User: The target is an ESAT-6-like protein from an unclassified Mycobacterium.

Target sequence: MSRPLFVDPGAALHAGAVAREQSEAVTAYLRSVDQDVEDLVATWKGDAAMAYSDAWRELLPLLQSMAAELDRLGEHVSRSTAAFVESDLVE

Starting minibinder: DDDDDDEKKKKKKLIKALEEKEKQLKKLKKILKKEDSEEARKAIRQIEPQIRAIRALIRILRAML

Expert: All structures and binding effects here are computed predictions, with no experimental test behind them.

User: The first round mutates the binder with Q46A. What happens?

Expert: The modelled interaction gets weaker. Gln46, in the binder's second helix, lies against the target's Asp36 and Tyr52, hydrogen bonding to the former's backbone and to the latter. Alanine cannot supply those bonds, which may explain why the variant has no reliable placement.

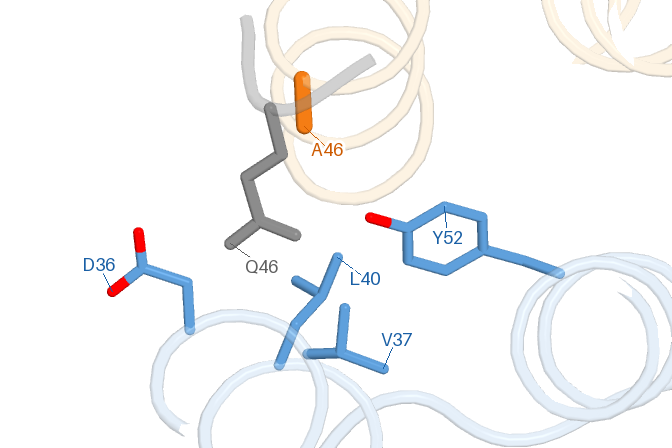
Q46A near target Asp36, Val37, Leu40 and Tyr52, with the old side chain gray, the new one orange and target residues blue. In every panel, a dashed line is a polar contact in that particular model; some don't hold up in repeat predictions, and the text doesn't count them.

User: What about E35L, in the binder's loop?

Expert: It is predicted to destabilize the complex severely. Glu35 only grazes the target's Trp44 and Ala48, so its contacts hardly explain why leucine leaves the binding mode uncertain. This loop position may prefer a polar side chain.

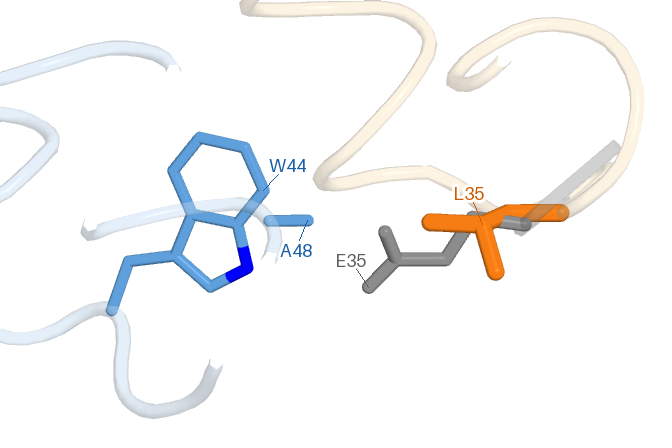
E35L, overlaid on the earlier pose, near target Trp44 and Ala48.

User: And A17V with A43Y?

Expert: The modelled interaction gets much weaker, with no dependable pose. Ala17, in the first helix, touches the target's Leu62, while Ala43, in the second, sits against its Trp44 and Tyr52. Either larger replacement could crowd the interface.

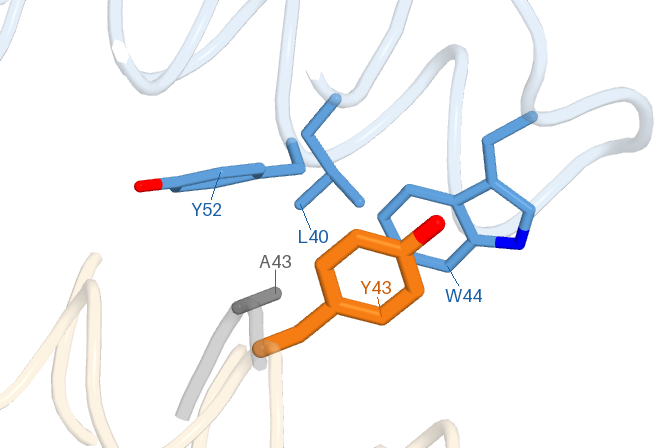
A43Y, overlaid on the earlier pose, near target Leu40, Trp44 and Tyr52.

User: How does K21Y fare alongside A43L?

Expert: This pair is predicted to destabilize the complex greatly, leaving its arrangement unresolved. The binder's Lys21 rests on target Glu58 and Leu59 and forms a salt bridge with Glu58. Tyrosine lacks that charge, while leucine adds bulk at 43, so either could be responsible.

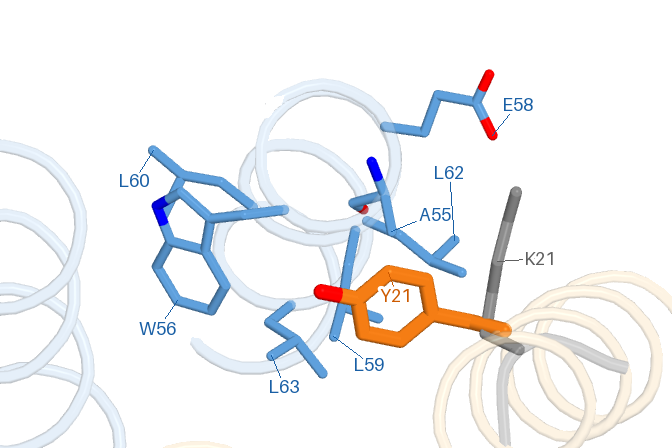
K21Y, overlaid on the earlier pose, near target Ala55, Trp56, Glu58, Leu59 and Leu62.

User: Suppose we combine L25I and L57K.

Expert: The modelled interaction weakens, and the binder's placement becomes uncertain. Its Leu25 only brushes target Leu59, whereas its Leu57 packs against Met66. A charge beside that methionine is a plausible cost, though the mutations are not separated.

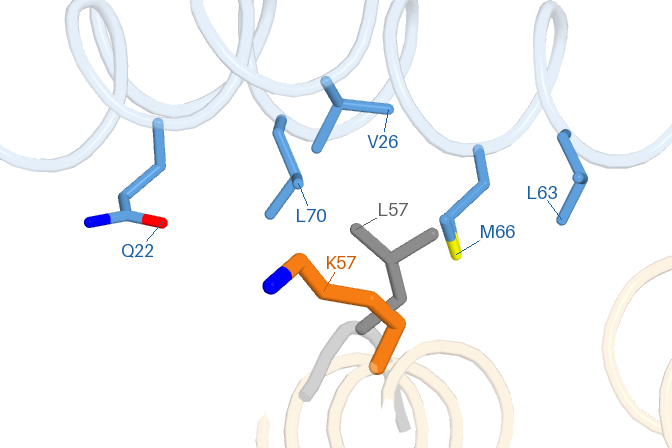
L57K near target Val26, Leu63, Met66 and Leu70.

User: What does L28R do?

Expert: A large destabilization is predicted, and no trustworthy pose emerges. Leu28, in the binder's first helix, covers the target's Ala51 and Tyr52. Long, charged arginine probably suits this nonpolar patch poorly.

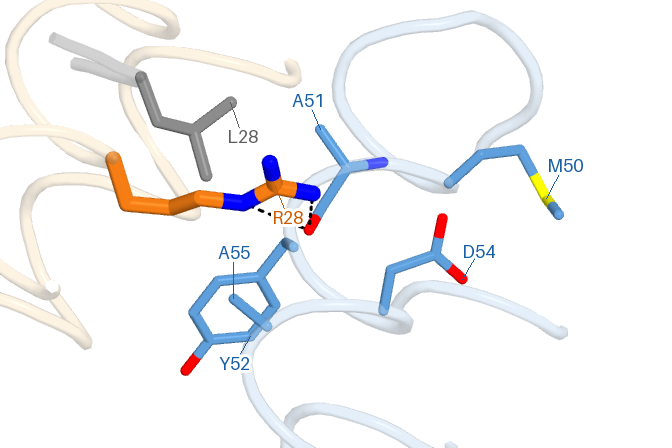
L28R near target Ala51, Tyr52, Asp54 and Ala55.

User: And L25E?

Expert: The modelled interaction is essentially unchanged, so the starting design remains the incumbent. Glutamate lies against target Leu59, which leucine only skimmed. Meanwhile, target Leu62 gains contact with binder Lys21 and loses it with Leu14. Position 25 seems peripheral enough to accept a charge.

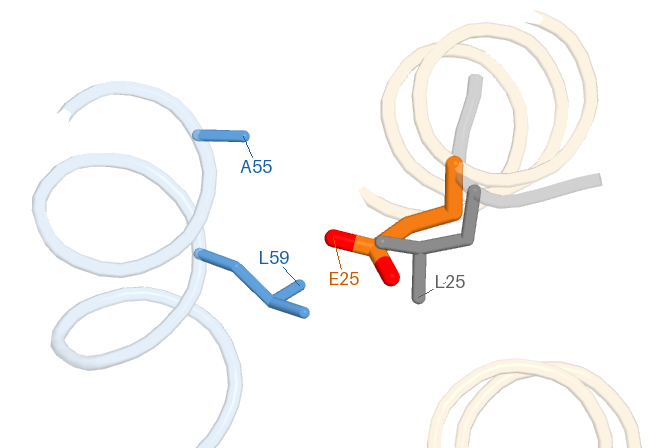
L25E near target Ala55 and Leu59.

User: Next come L61F and M64F, near the end of the second helix.

Expert: Together they are predicted to stabilize the complex, giving a new incumbent. Phe61 keeps leucine's contact with target Met66 and also reaches Glu69 and Leu70. Phe64 settles against target Leu73, which methionine scarcely reached, and binder Leu18 now meets Met66. Broader hydrophobic coverage probably helps, but neither ring can take the credit alone.

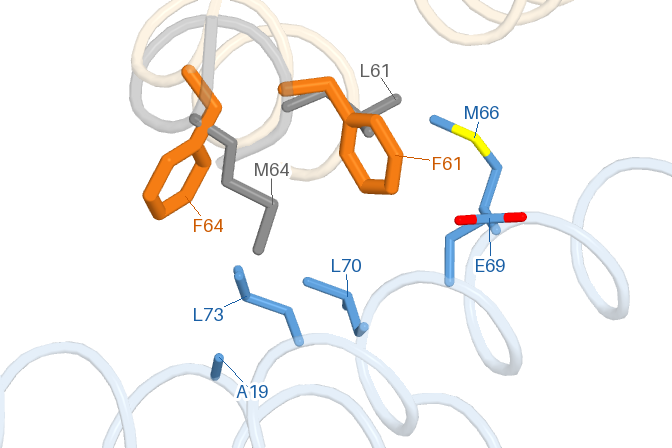
L61F and M64F near target Met66, Glu69, Leu70 and Leu73.

User: From there, what about Q50F with F61Y?

Expert: The modelled interaction becomes far weaker, without a convincing pose. The binder's Gln50 touches target Val33 and Trp56 and hydrogen bonds to Tyr52, with a backbone hydrogen bond involving Tyr29 too. Phenylalanine has no polar group for Tyr52, while Tyr61 adds a hydroxyl near target Met66 and Leu70. Either might hurt.

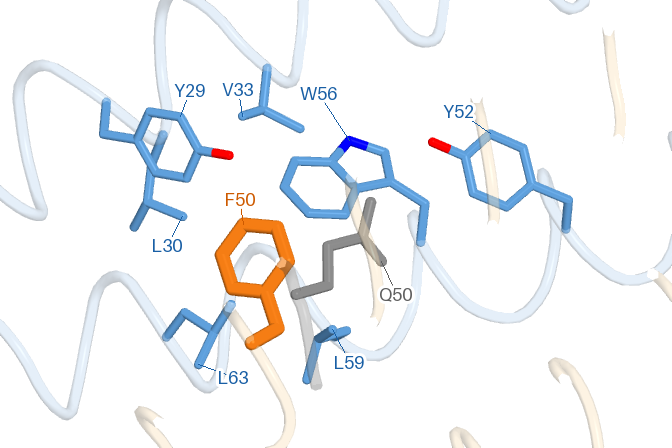
Q50F near target Tyr29, Val33, Tyr52 and Trp56.

User: How about K10V and K42I?

Expert: They are predicted to destabilize the complex. Binder position 10 has no persistent target contact with either side chain, and isoleucine at 42 touches target Leu40 as lysine does. The contacts leave this loss unexplained.

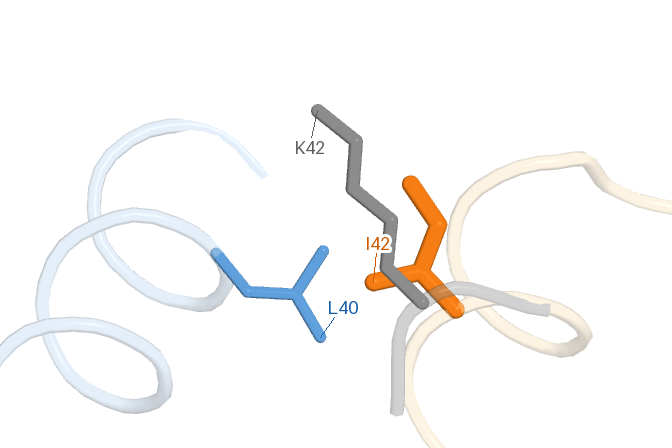
K42I beside target Leu40.

User: What happens with A43K and I60Y?

Expert: The modelled interaction is much weaker, and the pose is uncertain. Lysine replaces the small alanine against target Trp44 and Tyr52, while tyrosine replaces an isoleucine that just skims target Leu70. Each enlargement at 43 so far accompanies a large loss, suggesting limited room, though always with a second mutation.

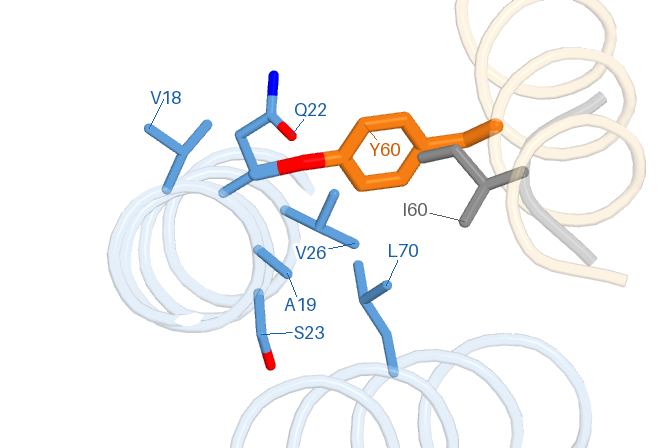
I60Y near target Ala19, Gln22, Val26 and Leu70.

User: And A53V by itself?

Expert: The modelled interaction gets stronger, and Val53 joins the incumbent. Alanine here, midway along the second helix, hardly reaches the target's Tyr29, but valine packs against it. The extra methyl groups appear to fill a small gap.

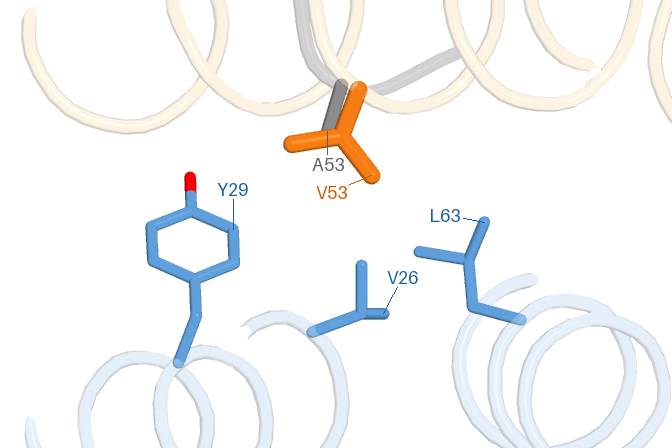
A53V near target Val26, Tyr29 and Leu63.

User: What of E35Y with F64Y?

Expert: That combination is predicted to destabilize the complex sharply. Tyr35 loses glutamate's faint contact with target Ala48, and Tyr64 still rests on target Leu73. Such small contact changes explain little, although removing the loop's charge or adding a hydroxyl near leucine could be costly.

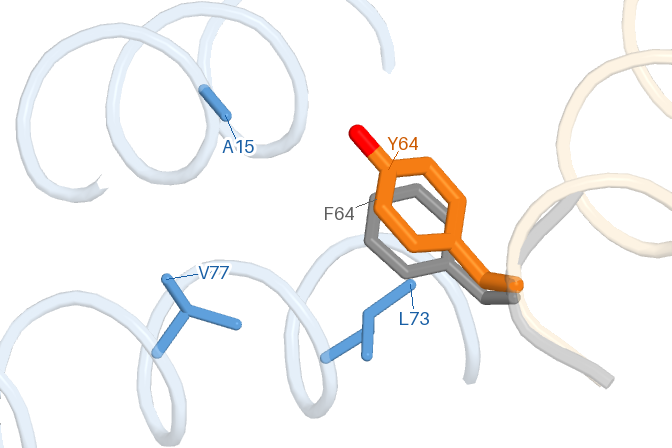
F64Y near target Ala15, Leu73 and Val77.

User: Now pair A17Q with F61Y.

Expert: The modelled interaction holds about steady, and the incumbent stays. Gln17 keeps alanine's contact with target Leu62. Tyr61 retains target Met66 and Glu69 but trades Leu70 for Leu73, while binder Leu18 and Leu57 pick up target Leu63 and Val26, respectively. Tolerance of Tyr61 here makes Q50F the likelier cause of the earlier loss.

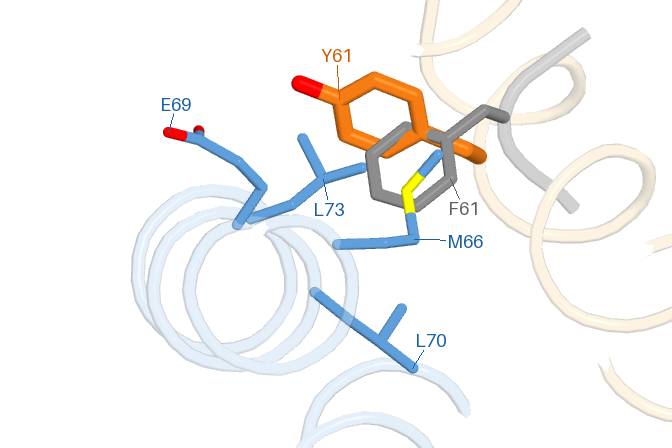
F61Y near target Met66, Glu69, Leu70 and Leu73.

User: What about L32I with F61N?

Expert: The pair is predicted to stabilize the complex and becomes the incumbent. Ile32 touches target Trp44 as leucine does, while Asn61 keeps Met66 but gives up Glu69 and Leu70. Elsewhere, binder Glu7 gains a salt bridge with target Arg72, Glu35 a hydrogen bond to Trp44, and Leu18 a contact with Leu63. The backbone bond between binder Gln50 and target Tyr29 disappears. The gain may reflect a subtle reseating of the binder, attributable to neither mutation alone.

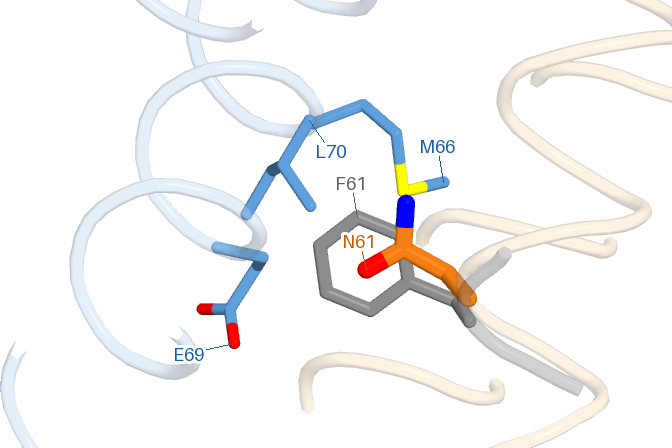
F61N near target Met66, Glu69 and Leu70.

User: How does E35K compare with that?

Expert: Predicted stability barely moves, so Glu35 is kept. Lysine touches target Ala48 in place of glutamate's packing and hydrogen bond with Trp44, and the salt bridge from binder Glu7 to target Arg72 goes. Neither bond looks essential, and the loop seems to accept either charge.

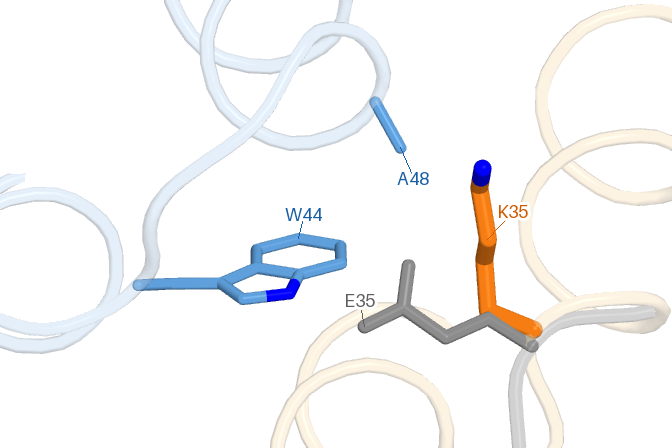
E35K near target Trp44 and Ala48.

User: And I31R with E39Q?

Expert: The modelled interaction stays much the same, as does the incumbent. Arg31 brushes target Asp47, Ala48 and Ala51, where isoleucine makes no lasting contact. Gln39 lies against target Leu40 and Trp44 just like glutamate, suggesting that shape matters more than charge there.

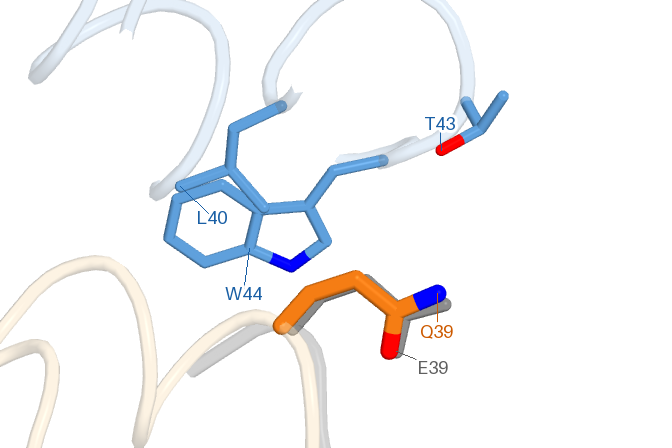
E39Q near target Leu40, Thr43 and Trp44.

User: What do K42W and L57V do?

Expert: They make the modelled interaction far weaker. Trp42 keeps lysine's contact with target Leu40, but the shorter Val57 holds only Met66, losing Val26. Binder Ile60 gains target Leu70, yet Gln46 loses its packing on Asp36 and its hydrogen bonds to Asp36 and Tyr52. That echoes Q46A, though either mutation could be the trigger.

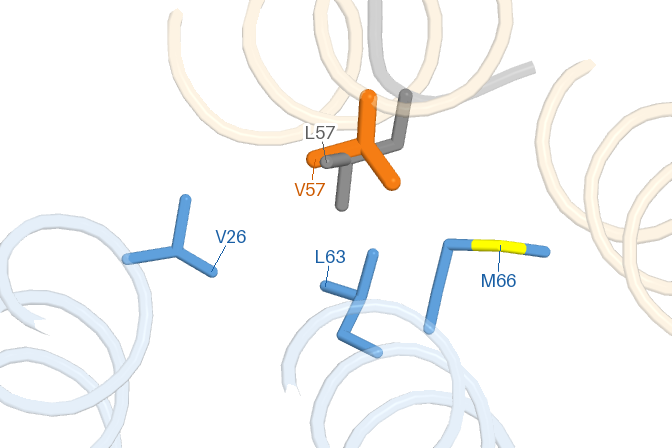
L57V near target Val26, Leu63 and Met66.

User: Which design comes out best overall?

Expert: The one carrying L32I, A53V, L61N and M64F relative to the start. Its modelled interaction is far stronger than the starting design's, and its interface is confidently predicted.

Final sequence: DDDDDDEKKKKKKLIKALEEKEKQLKKLKKIIKKEDSEEARKAIRQIEPQIRVIRALIRINRAFL

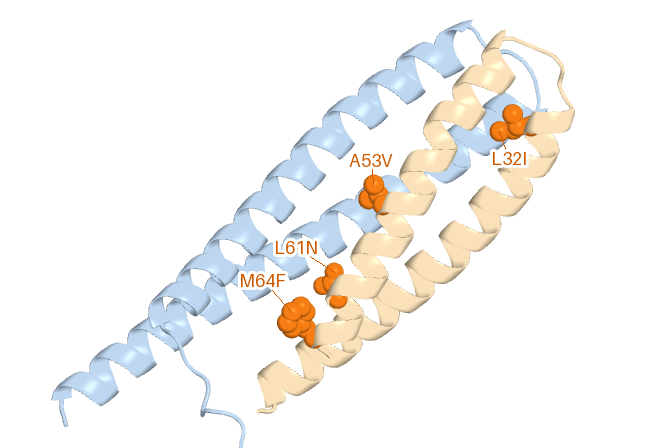
The final complex, with the target pale blue, the binder pale orange and side chains that differ from the start as orange spheres.

User: So what does this target want from a binder?

Expert: The predictions favor hydrophobic side chains along its helices. The binder's Leu14 and Leu18 cover target Leu62 and Met66, Leu28 covers Ala51 and Tyr52, and Ile32 meets Trp44. From the second helix, Val53 meets target Tyr29, Ile54 meets Leu59, Leu57 spans Val26 and Met66, and Phe64 reaches Leu73. Position 61 does not need a ring.

They also favor a few well-placed polar groups: binder Gln46 and Gln50 hydrogen bonding to target Tyr52, Gln46 also to the Asp36 backbone, and Lys21 pairing with Glu58. Position 35 does best with a charged residue.

The clearest things to avoid are alanine at 46, arginine at 28 and leucine at 35. On the less certain evidence of paired mutations, the predictions also favor keeping Ala43 small and leaving Lys21, Lys42, Gln50 and Leu57 in place.